# Reshaping an antibody Fv against a nuclear pore complex subunit

The target is a nuclear pore complex subunit from Cytophagales, possibly one domain of it.

Target sequence: MYTAKGTESSPEIHLDFQKGLFRISGKSIPENPWEVYQPILDHLAEYQKAPISDTILEIELEFFNTSSSKMLLDIINELEKIHAANKSNVLIKWMYNDEDMMEVGEDFKYLLSVPFELINVS

Starting antibody Fv, heavy then light chain, each numbered sequentially from its first residue: VH: QVQLQQSDAELVKPGASVKISCKASGYTFTSHYMHWAKQKPEQGLEWIGYINYNKDVTKYNEKFKGKATLTADKSSSTAYMQLNSLTSEDSAVYFCKRINPEHWGQGTTLTVSS VL: DIQMTQSPASLSVSVGETVTITCRASENFIILYAWYQQKQGKSPQLLVYATDYRADGVPSRFSGSGSGTQYSLKINSLQSEDFGSYYCQHFYRVRETFGGGTRLEIK

Co-folded model of the target and the binder:
Amino acid sequence: MYTAKGTESSPEIHLDFQKGLFRISGKSIPENPWEVYQPILDHLAEYQKAPISDTILEIELEFFNTSSSKMLLDIINELEKIHAANKSNVLIKWMYNDEDMMEVGEDFKYLLSVPFELINVS
Amino acid sequence: QVQLQQSDAELVKPGASVKISCKASGYTFTSHYMHWAKQKPEQGLEWIGYINYNKDVTKYNEKFKGKATLTADKSSSTAYMQLNSLTSEDSAVYFCKRINPEHWGQGTTLTVSS
Amino acid sequence: DIQMTQSPASLSVSVGETVTITCRASENFIILYAWYQQKQGKSPQLLVYATDYRADGVPSRFSGSGSGTQYSLKINSLQSEDFGSYYCQHFYRVRETFGGGTRLEIK
Repeated sequence: MYTAKGTESSPEIHLDFQKGLFRISGKSIPENPWEVYQPILDHLAEYQKAPISDTILEIELEFFNTSSSKMLLDIINELEKIHAANKSNVLIKWMYNDEDMMEVGEDFKYLLSVPFELINVS
Repeated sequence: QVQLQQSDAELVKPGASVKISCKASGYTFTSHYMHWAKQKPEQGLEWIGYINYNKDVTKYNEKFKGKATLTADKSSSTAYMQLNSLTSEDSAVYFCKRINPEHWGQGTTLTVSS
Repeated sequence: DIQMTQSPASLSVSVGETVTITCRASENFIILYAWYQQKQGKSPQLLVYATDYRADGVPSRFSGSGSGTQYSLKINSLQSEDFGSYYCQHFYRVRETFGGGTRLEIK
């Protein structure tokens, strides 16, 4: 289990490796996005060696900046590799409550081949 | 294997219309947008627009509104681009493409000659 | 509309040299981004996607980088087969925008 507490500028993070349930939520405008997101990438590097059969990543961000966008894409791409290798059934859930965040989710979905759902939580 | 097979080169007169086809195979046709691009010699690539079969939506670059019409026949997994009121400025190679993962058609050369 | 400014427009270099091609976007947006190589008479071929992910089969001498509005493609130790045209591409709300291209020629 990996957790990080959310702040005004960094997201809340929960990674449950035994259940294959990962969640990133809140706001993401950190000065150093590497410090926020690199721990997730490091844990995924271990998880991919023996992943659970079903993996879900939930993303529910109010807003985020460009540097967070790239880190999020890197995280999803690692999960896409696990999915493509048939090591786990991966699903990305993009949860939005406004049109701007919905359109960002559509761009992500369009650029990725991993199963990807856009979910209105308004 | 994903393949995008475009129709043969066209030689047409100014003022005419042409319809270029792009036949998709190796994937579920409606699961991806189909994009179209124009390439004139020495001028690079221009995006024309896309068709989203899942939502029956088309979007166009403003430069090509009125010039290009994008359609599709889902039963034959074929996308079409019609170009109207042709002039010499429309002489180019036209590509269909999808992304995720990236695939391009082989290109269709259009020559508009008086 | 988002504009992509690609530079240089052309470049004359020798085999073995290192080349950097840049693209600048007119607006800050999601950094989802492709670089293509195109040989004369052929369709574009994907080299790099999502800023720095090399496509399958692409030699390690090709690398992408960038953030915000500025992105680069670097070719280390240029080979004879690397001459041709290069294009960058961005997405914005599923609309595609291409850079103007860079022609890479033998010096």

Every structure and every change in binding described here was computed, not measured.

## The heavy chain's third loop and its neighbours

The first mutant pairs heavy N100L in the third heavy loop with light I31D in the first light loop. It ranks far lower than the starting design, which remains the current lead. In the lead, the side chain of heavy Asn100 hydrogen-bonds to the backbone of target Tyr110, Leu112 and Ser113, while light Ile31 has no steady contact. The mutant's modelled pose is too uncertain to supply new contacts. Leu cannot make Asn's hydrogen bonds, which may contribute, but the two swaps are not separated.

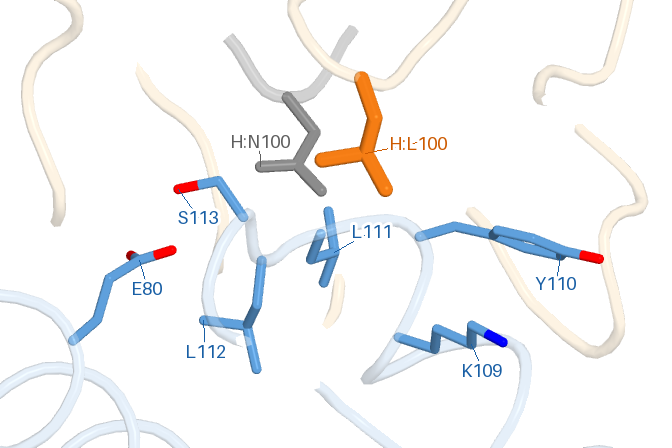
Heavy N100L beside target Tyr110, Leu111, Leu112 and Ser113, with the old side chain gray, the new one orange and the target's residues blue. These views use one predicted model apiece and draw its polar contacts as dashes; only those that persist from model to model count as bonds in the text.

The next mutant carries heavy Y33K/N100Y, joining the first and third heavy loops. It comes out behind in the prediction, and the lead stands. Heavy Tyr33 had packed against target Tyr110. Lys33 instead forms salt bridges with target Glu103 and Asp107, and Tyr100 lies against target Leu111. The modelled pose shifts, and heavy His35 and Ile99 both lose their packing on target Tyr110. Perhaps the new charge pairs do not repay the lost aromatic and greasy contacts.

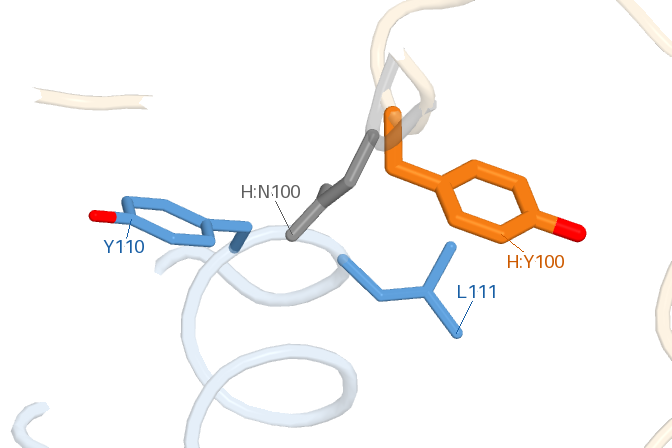
Heavy N100Y near target Tyr110 and Leu111, with the old binder laid onto the new pose.

## The light chain's binding surface

Light Y53H/F91Q alters the second and third light loops together. The modelled interaction gets weaker, so the lead is unchanged. Light Tyr53 had hydrogen-bonded to target Asp74 and packed on Asn77; His53 only grazes target Leu111. Light Phe91 had packed on target Tyr110 and Leu111, whereas Gln91 hydrogen-bonds to target Asp107. A likely factor is that polar Gln cannot replace Phe's aromatic surface, though His53 may share the blame.

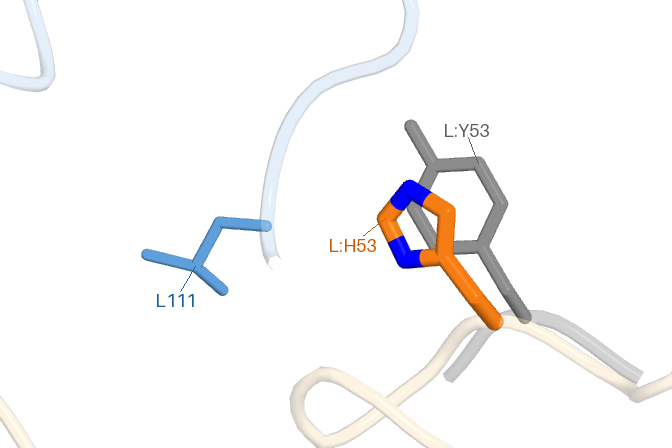
Light Y53H near target Leu111, with the old binder laid onto the new pose.

The following mutant combines light I30E in the first loop with light Y53I in the second. It is less likely to bind than the lead, by the model, and is set aside. Light Ile30 had packed on target Val104 and Phe108, but Glu30 makes only slight contact with target Thr66 and Ser69. Ile53 gives up the hydrogen bond to target Asp74 and just grazes Lys70. One plausible reason is that a charged Glu suits the greasy pair, Val104 and Phe108, poorly; the share due to Ile53 is unknown.

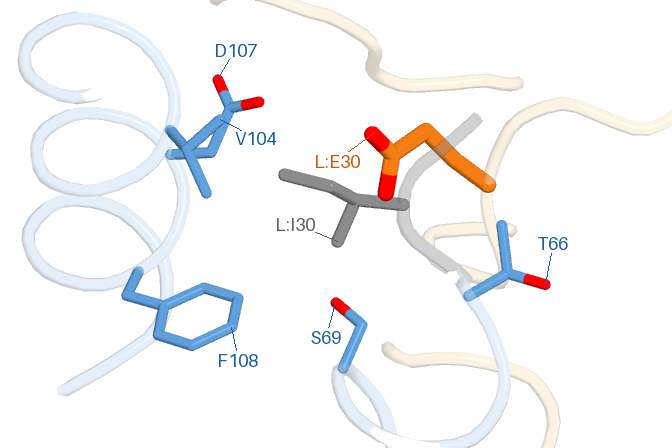
Light I30E beside target Thr66, Ser69, Val104, Asp107 and Phe108.

Light F91L/R93Y places both swaps in the third light loop. This mutant, too, ranks lower than the current lead, which carries on. Leu91 still packs on target Tyr110 and Leu111. Tyr93 keeps its packing on target Glu103 and its backbone hydrogen bond to Asp107, but the salt bridges that Arg93 made with target Asp100 and Glu103 are gone. Leu's smaller, non-aromatic side chain may serve target Tyr110 less well than Phe did. The contacts do not show which swap matters more.

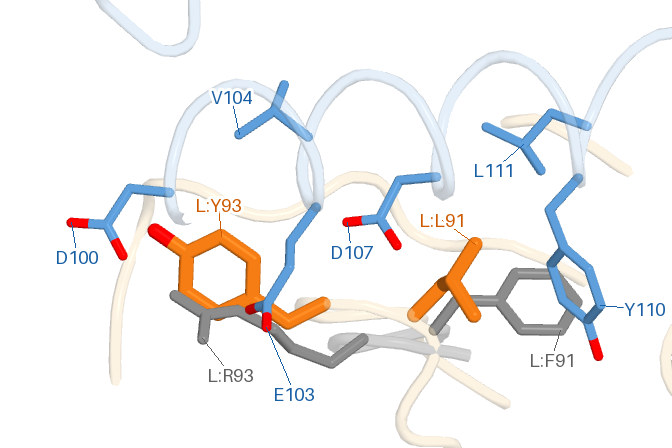
Light F91L and R93Y beside target Asp100, Glu103, Asp107, Tyr110 and Leu111.

Light D52E/Y53S changes adjacent residues in the second light loop. The prediction places it far behind the lead, which is kept. Light Asp52 had formed a salt bridge with target Lys70 despite lying close to the like charge of target Asp74, while its neighbour Tyr53 reached Asp74 and Asn77. No dependable pose emerges for the mutant, so its new contacts cannot be read. Glu keeps the negative charge but is longer, and Ser lacks Tyr's aromatic ring; either change could be disruptive.

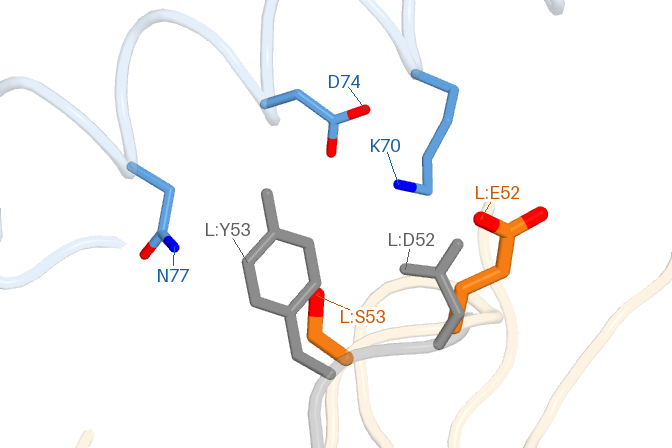
Light D52E and Y53S near target Lys70, Asp74 and Asn77, with the variant laid onto the earlier design's pose.

## Heavy-chain position 100 by itself

Heavy N100G is a single swap, removing nearly the whole side chain. It ranks level with the current lead, giving no reason to replace it. Gly100 merely grazes target Tyr110, and the hydrogen bonds of Asn100 to the target's backbone disappear. Light Phe91 also moves its packing from target Tyr110 to Asp107. Because the prediction hardly changes, Asn100's side-chain contacts seem dispensable in this design, or their loss is offset elsewhere.

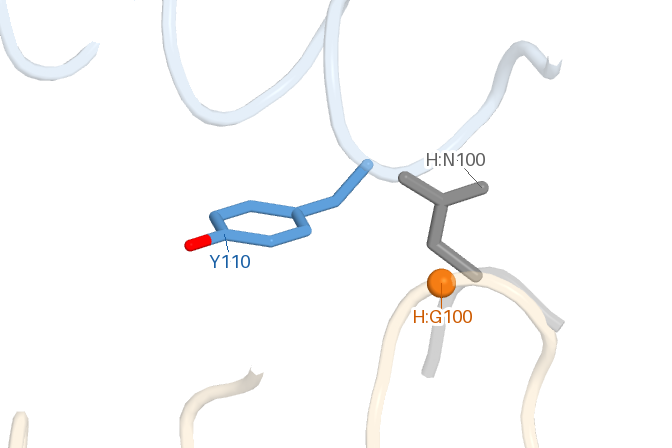
Heavy N100G near target Tyr110, with the old binder laid onto the new pose.

## The first loops and heavy Lys55

Heavy H35W/K55N changes the first and second heavy loops. It falls far behind in the prediction, leaving the lead in place. In the lead, heavy His35 hydrogen-bonds to and packs on target Tyr110, while heavy Lys55 forms a salt bridge with target Glu106. The mutant has no reliable modelled pose. Trp is much bulkier than His and may not fit beside Tyr110, but Asn55 also removes a positive charge, so the cause remains shared.

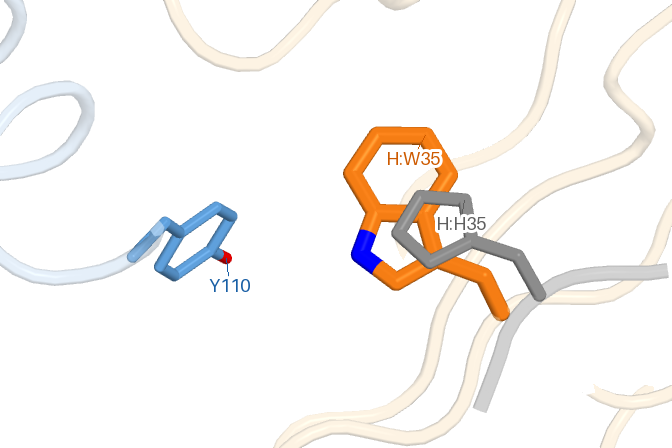
Heavy H35W beside target Tyr110.

The next mutant joins heavy Y33N to light L32E, one swap in each chain's first loop. By the model, it is far less likely to bind, and the lead is retained. Heavy Tyr33 had packed on target Tyr110, and light Leu32 on target Leu73. Again the predicted pose is too unsure to show what replaces them. Glu's charge is a poor match for greasy Leu73, and Asn lacks Tyr's aromatic ring, so both swaps are suspects.

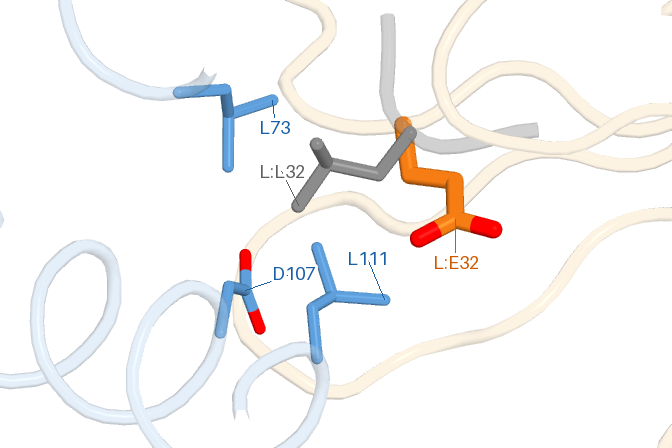
Light L32E near target Leu73, Asp107 and Leu111.

## The third light loop, then position 32 in both chains

Light R93N/V94I returns to the third light loop. This mutant ranks higher and becomes the current lead. Asn93 gives up Arg's salt bridges with target Asp100 and Glu103 but keeps the backbone hydrogen bond to Asp107. Ile94 preserves Val's packing on target Tyr110 and its own backbone hydrogen bond to Asp107. Light Phe91 gains packing on Asp107, while the salt bridge from heavy Lys55 to target Glu106 is lost. Ile's slightly larger greasy surface may help, but the contacts do not settle how the pair gains.

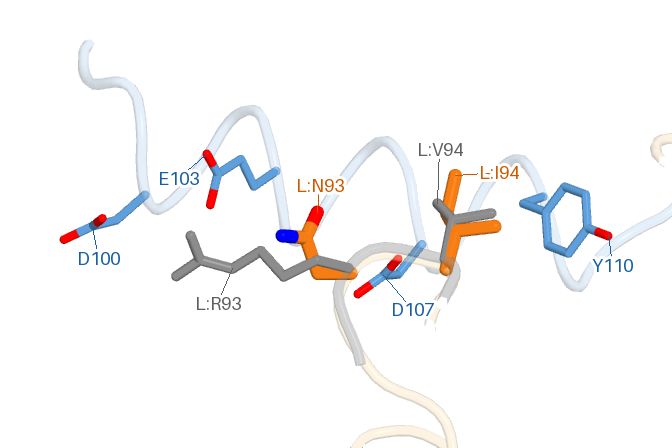
Light R93N and V94I beside target Asp100, Glu103, Asp107 and Tyr110.

Heavy H32Y/light L32F is built on that lead, with both swaps in first loops. The modelled interaction gets stronger, and both swaps are carried forward. Light Leu32 had come to pack on target Leu111; Phe32 now packs on target Leu73, Asp107, Phe108 and Leu111. Heavy position 32 has no steady target contact before or after. The broader aromatic side chain in the light chain is therefore the likelier source of the gain, although heavy Tyr32 was not tested alone.

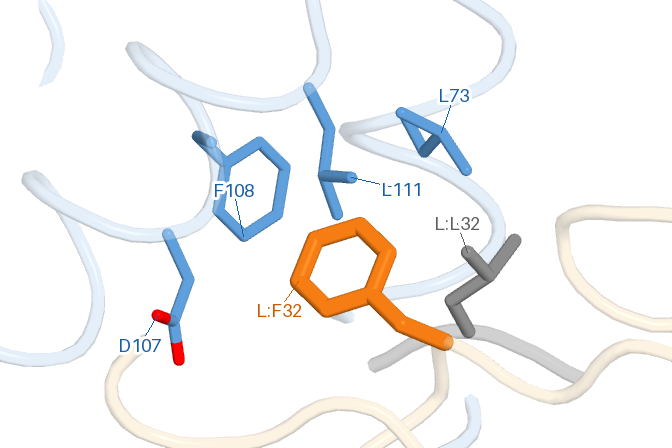
Light L32F beside target Leu73, Asp107, Phe108 and Leu111.

## The tip of the heavy third loop

Heavy I99E, a single swap, exchanges a greasy residue for an acidic one. It comes out ahead in the prediction and becomes the current lead. Glu99 still packs on target Tyr110, as Ile99 did. Next to it, heavy Asn100 gains packing on Tyr110 but loses its hydrogen bonds to the backbone of target Leu111 and Leu112. These contacts do not clearly explain the improvement; they show only that an acidic side chain can take this place.

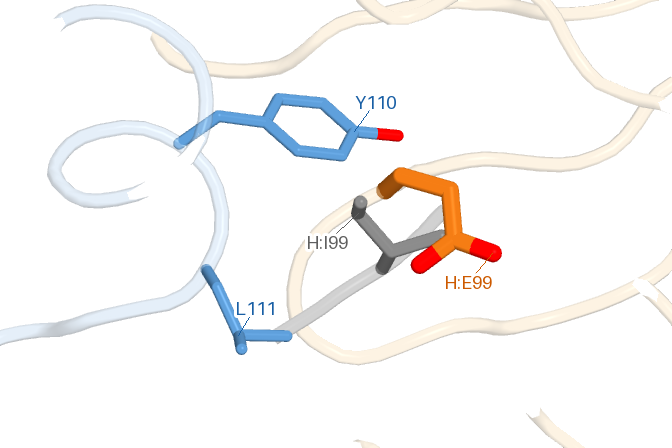
Heavy I99E near target Tyr110 and Leu111.

## Light Ile94, light Glu96 and heavy Pro101

Light I94L/E96D makes two conservative-looking swaps in the third light loop. It ranks far lower, so the lead keeps Ile94 and Glu96. Ile94 had packed on target Tyr110 and hydrogen-bonded through its backbone to Asp107, while Glu96 only grazed Tyr110. The mutant yields no trustworthy pose. Leu has a different shape from Ile, and Asp is shorter than Glu, but nothing here shows which difference matters.

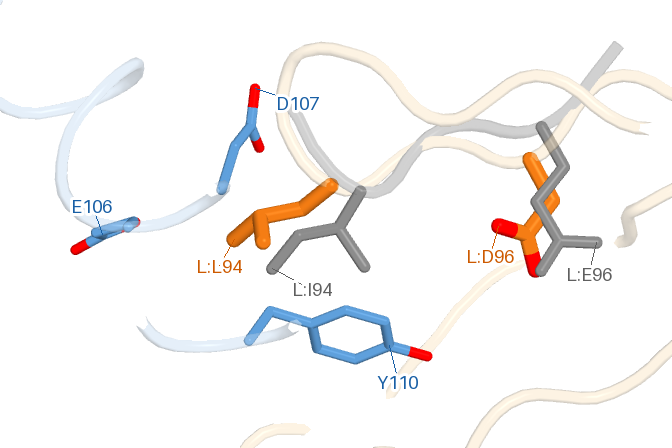
Light I94L and E96D beside target Glu106, Asp107 and Tyr110.

Heavy P101R/light I94L keeps Glu96 and changes heavy Pro101 instead. The model again puts the mutant far behind, and the lead holds. Arg101 gains a salt bridge with target Glu80 and hydrogen bonds to Ser113 and the backbone of Leu111. Leu94 packs on target Glu106 and Tyr110 and retains the backbone hydrogen bond to Asp107. Meanwhile heavy Tyr33 loses its packing on Tyr110, and Asn100 its hydrogen bond to Tyr110's backbone. The added contacts may come at the expense of the established ones around Tyr110.

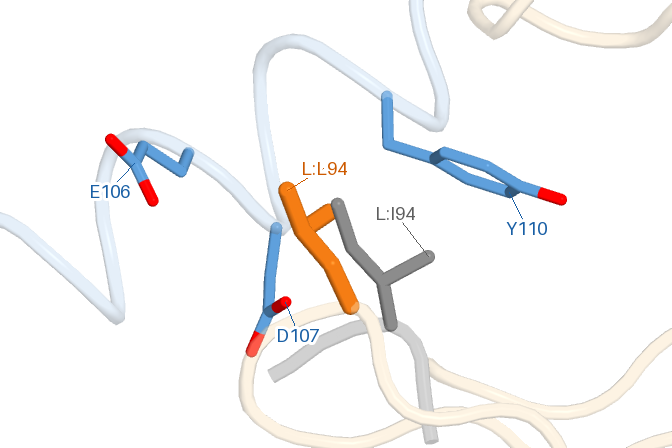
Light I94L beside target Glu106, Asp107 and Tyr110.

Heavy P101R on its own isolates one half of that pair. It, too, ranks far below the lead, which stays unchanged. Arg101 again forms the salt bridge with target Glu80 and the hydrogen bond to Leu111's backbone, yet heavy Tyr33 and Asn100 both lose their packing on target Tyr110. This swap is thus enough for a large predicted loss, perhaps because the long, charged side chain disturbs its neighbours. Whether Leu94 adds harm remains open.

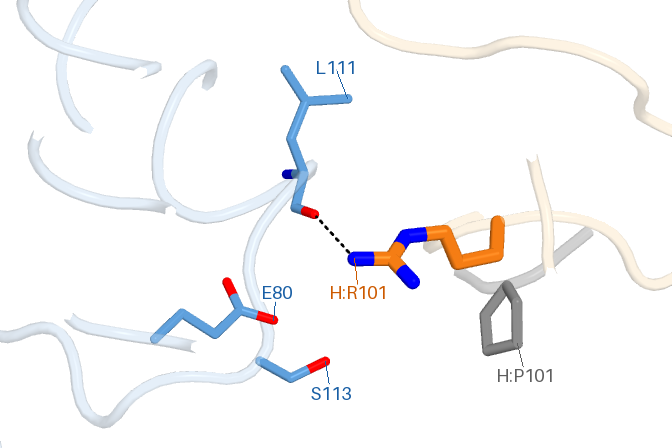
Heavy P101R beside target Glu80, Leu111 and Ser113.

## The final design

The overall best is the lead that carries heavy H32Y/I99E and light L32F/R93N/V94I. It ranks far higher than the starting design, with a confidently modelled interface.

Final design, heavy then light chain: VH: QVQLQQSDAELVKPGASVKISCKASGYTFTSYYMHWAKQKPEQGLEWIGYINYNKDVTKYNEKFKGKATLTADKSSSTAYMQLNSLTSEDSAVYFCKRENPEHWGQGTTLTVSS VL: DIQMTQSPASLSVSVGETVTITCRASENFIIFYAWYQQKQGKSPQLLVYATDYRADGVPSRFSGSGSGTQYSLKINSLQSEDFGSYYCQHFYNIRETFGGGTRLEIK

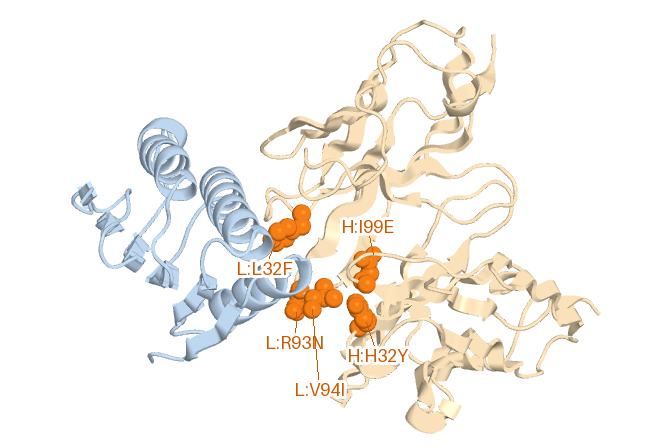
The whole final complex, with the target pale blue, the binder pale orange and the side chains that differ from the start shown as orange spheres.

## What this target wants from a binder

The predictions favor a binder that surrounds target Tyr110. Heavy Tyr33, His35, Glu99 and Asn100 meet it from one chain, and light Phe91 and Ile94 from the other. An aromatic residue is favored at heavy 33 and light 91, where every replacement tried ranks lower, though always alongside another swap. Heavy 100 is more forgiving: Gly alone changes little.

Light position 32 favors a broad, greasy side chain, ideally Phe, against target Leu73, Phe108 and Leu111. At the light chain's second loop, the predictions favor keeping Asp52 opposite target Lys70 and Tyr53 near Asp74 and Asn77, although no swap there was tested alone. At light 93, Asn with Ile94 outranks Arg with Val94, so extra salt bridges to the target's acidic residues are not needed for a better prediction.

The clearest thing to avoid is Arg at heavy 101, which is predicted to be harmful by itself despite its new contacts. Acidic swaps at light 30 and 32 also look unfavorable, with the caution that each came with a partner. Yet Glu at heavy 99 is favored on its own, so charge is best judged position by position.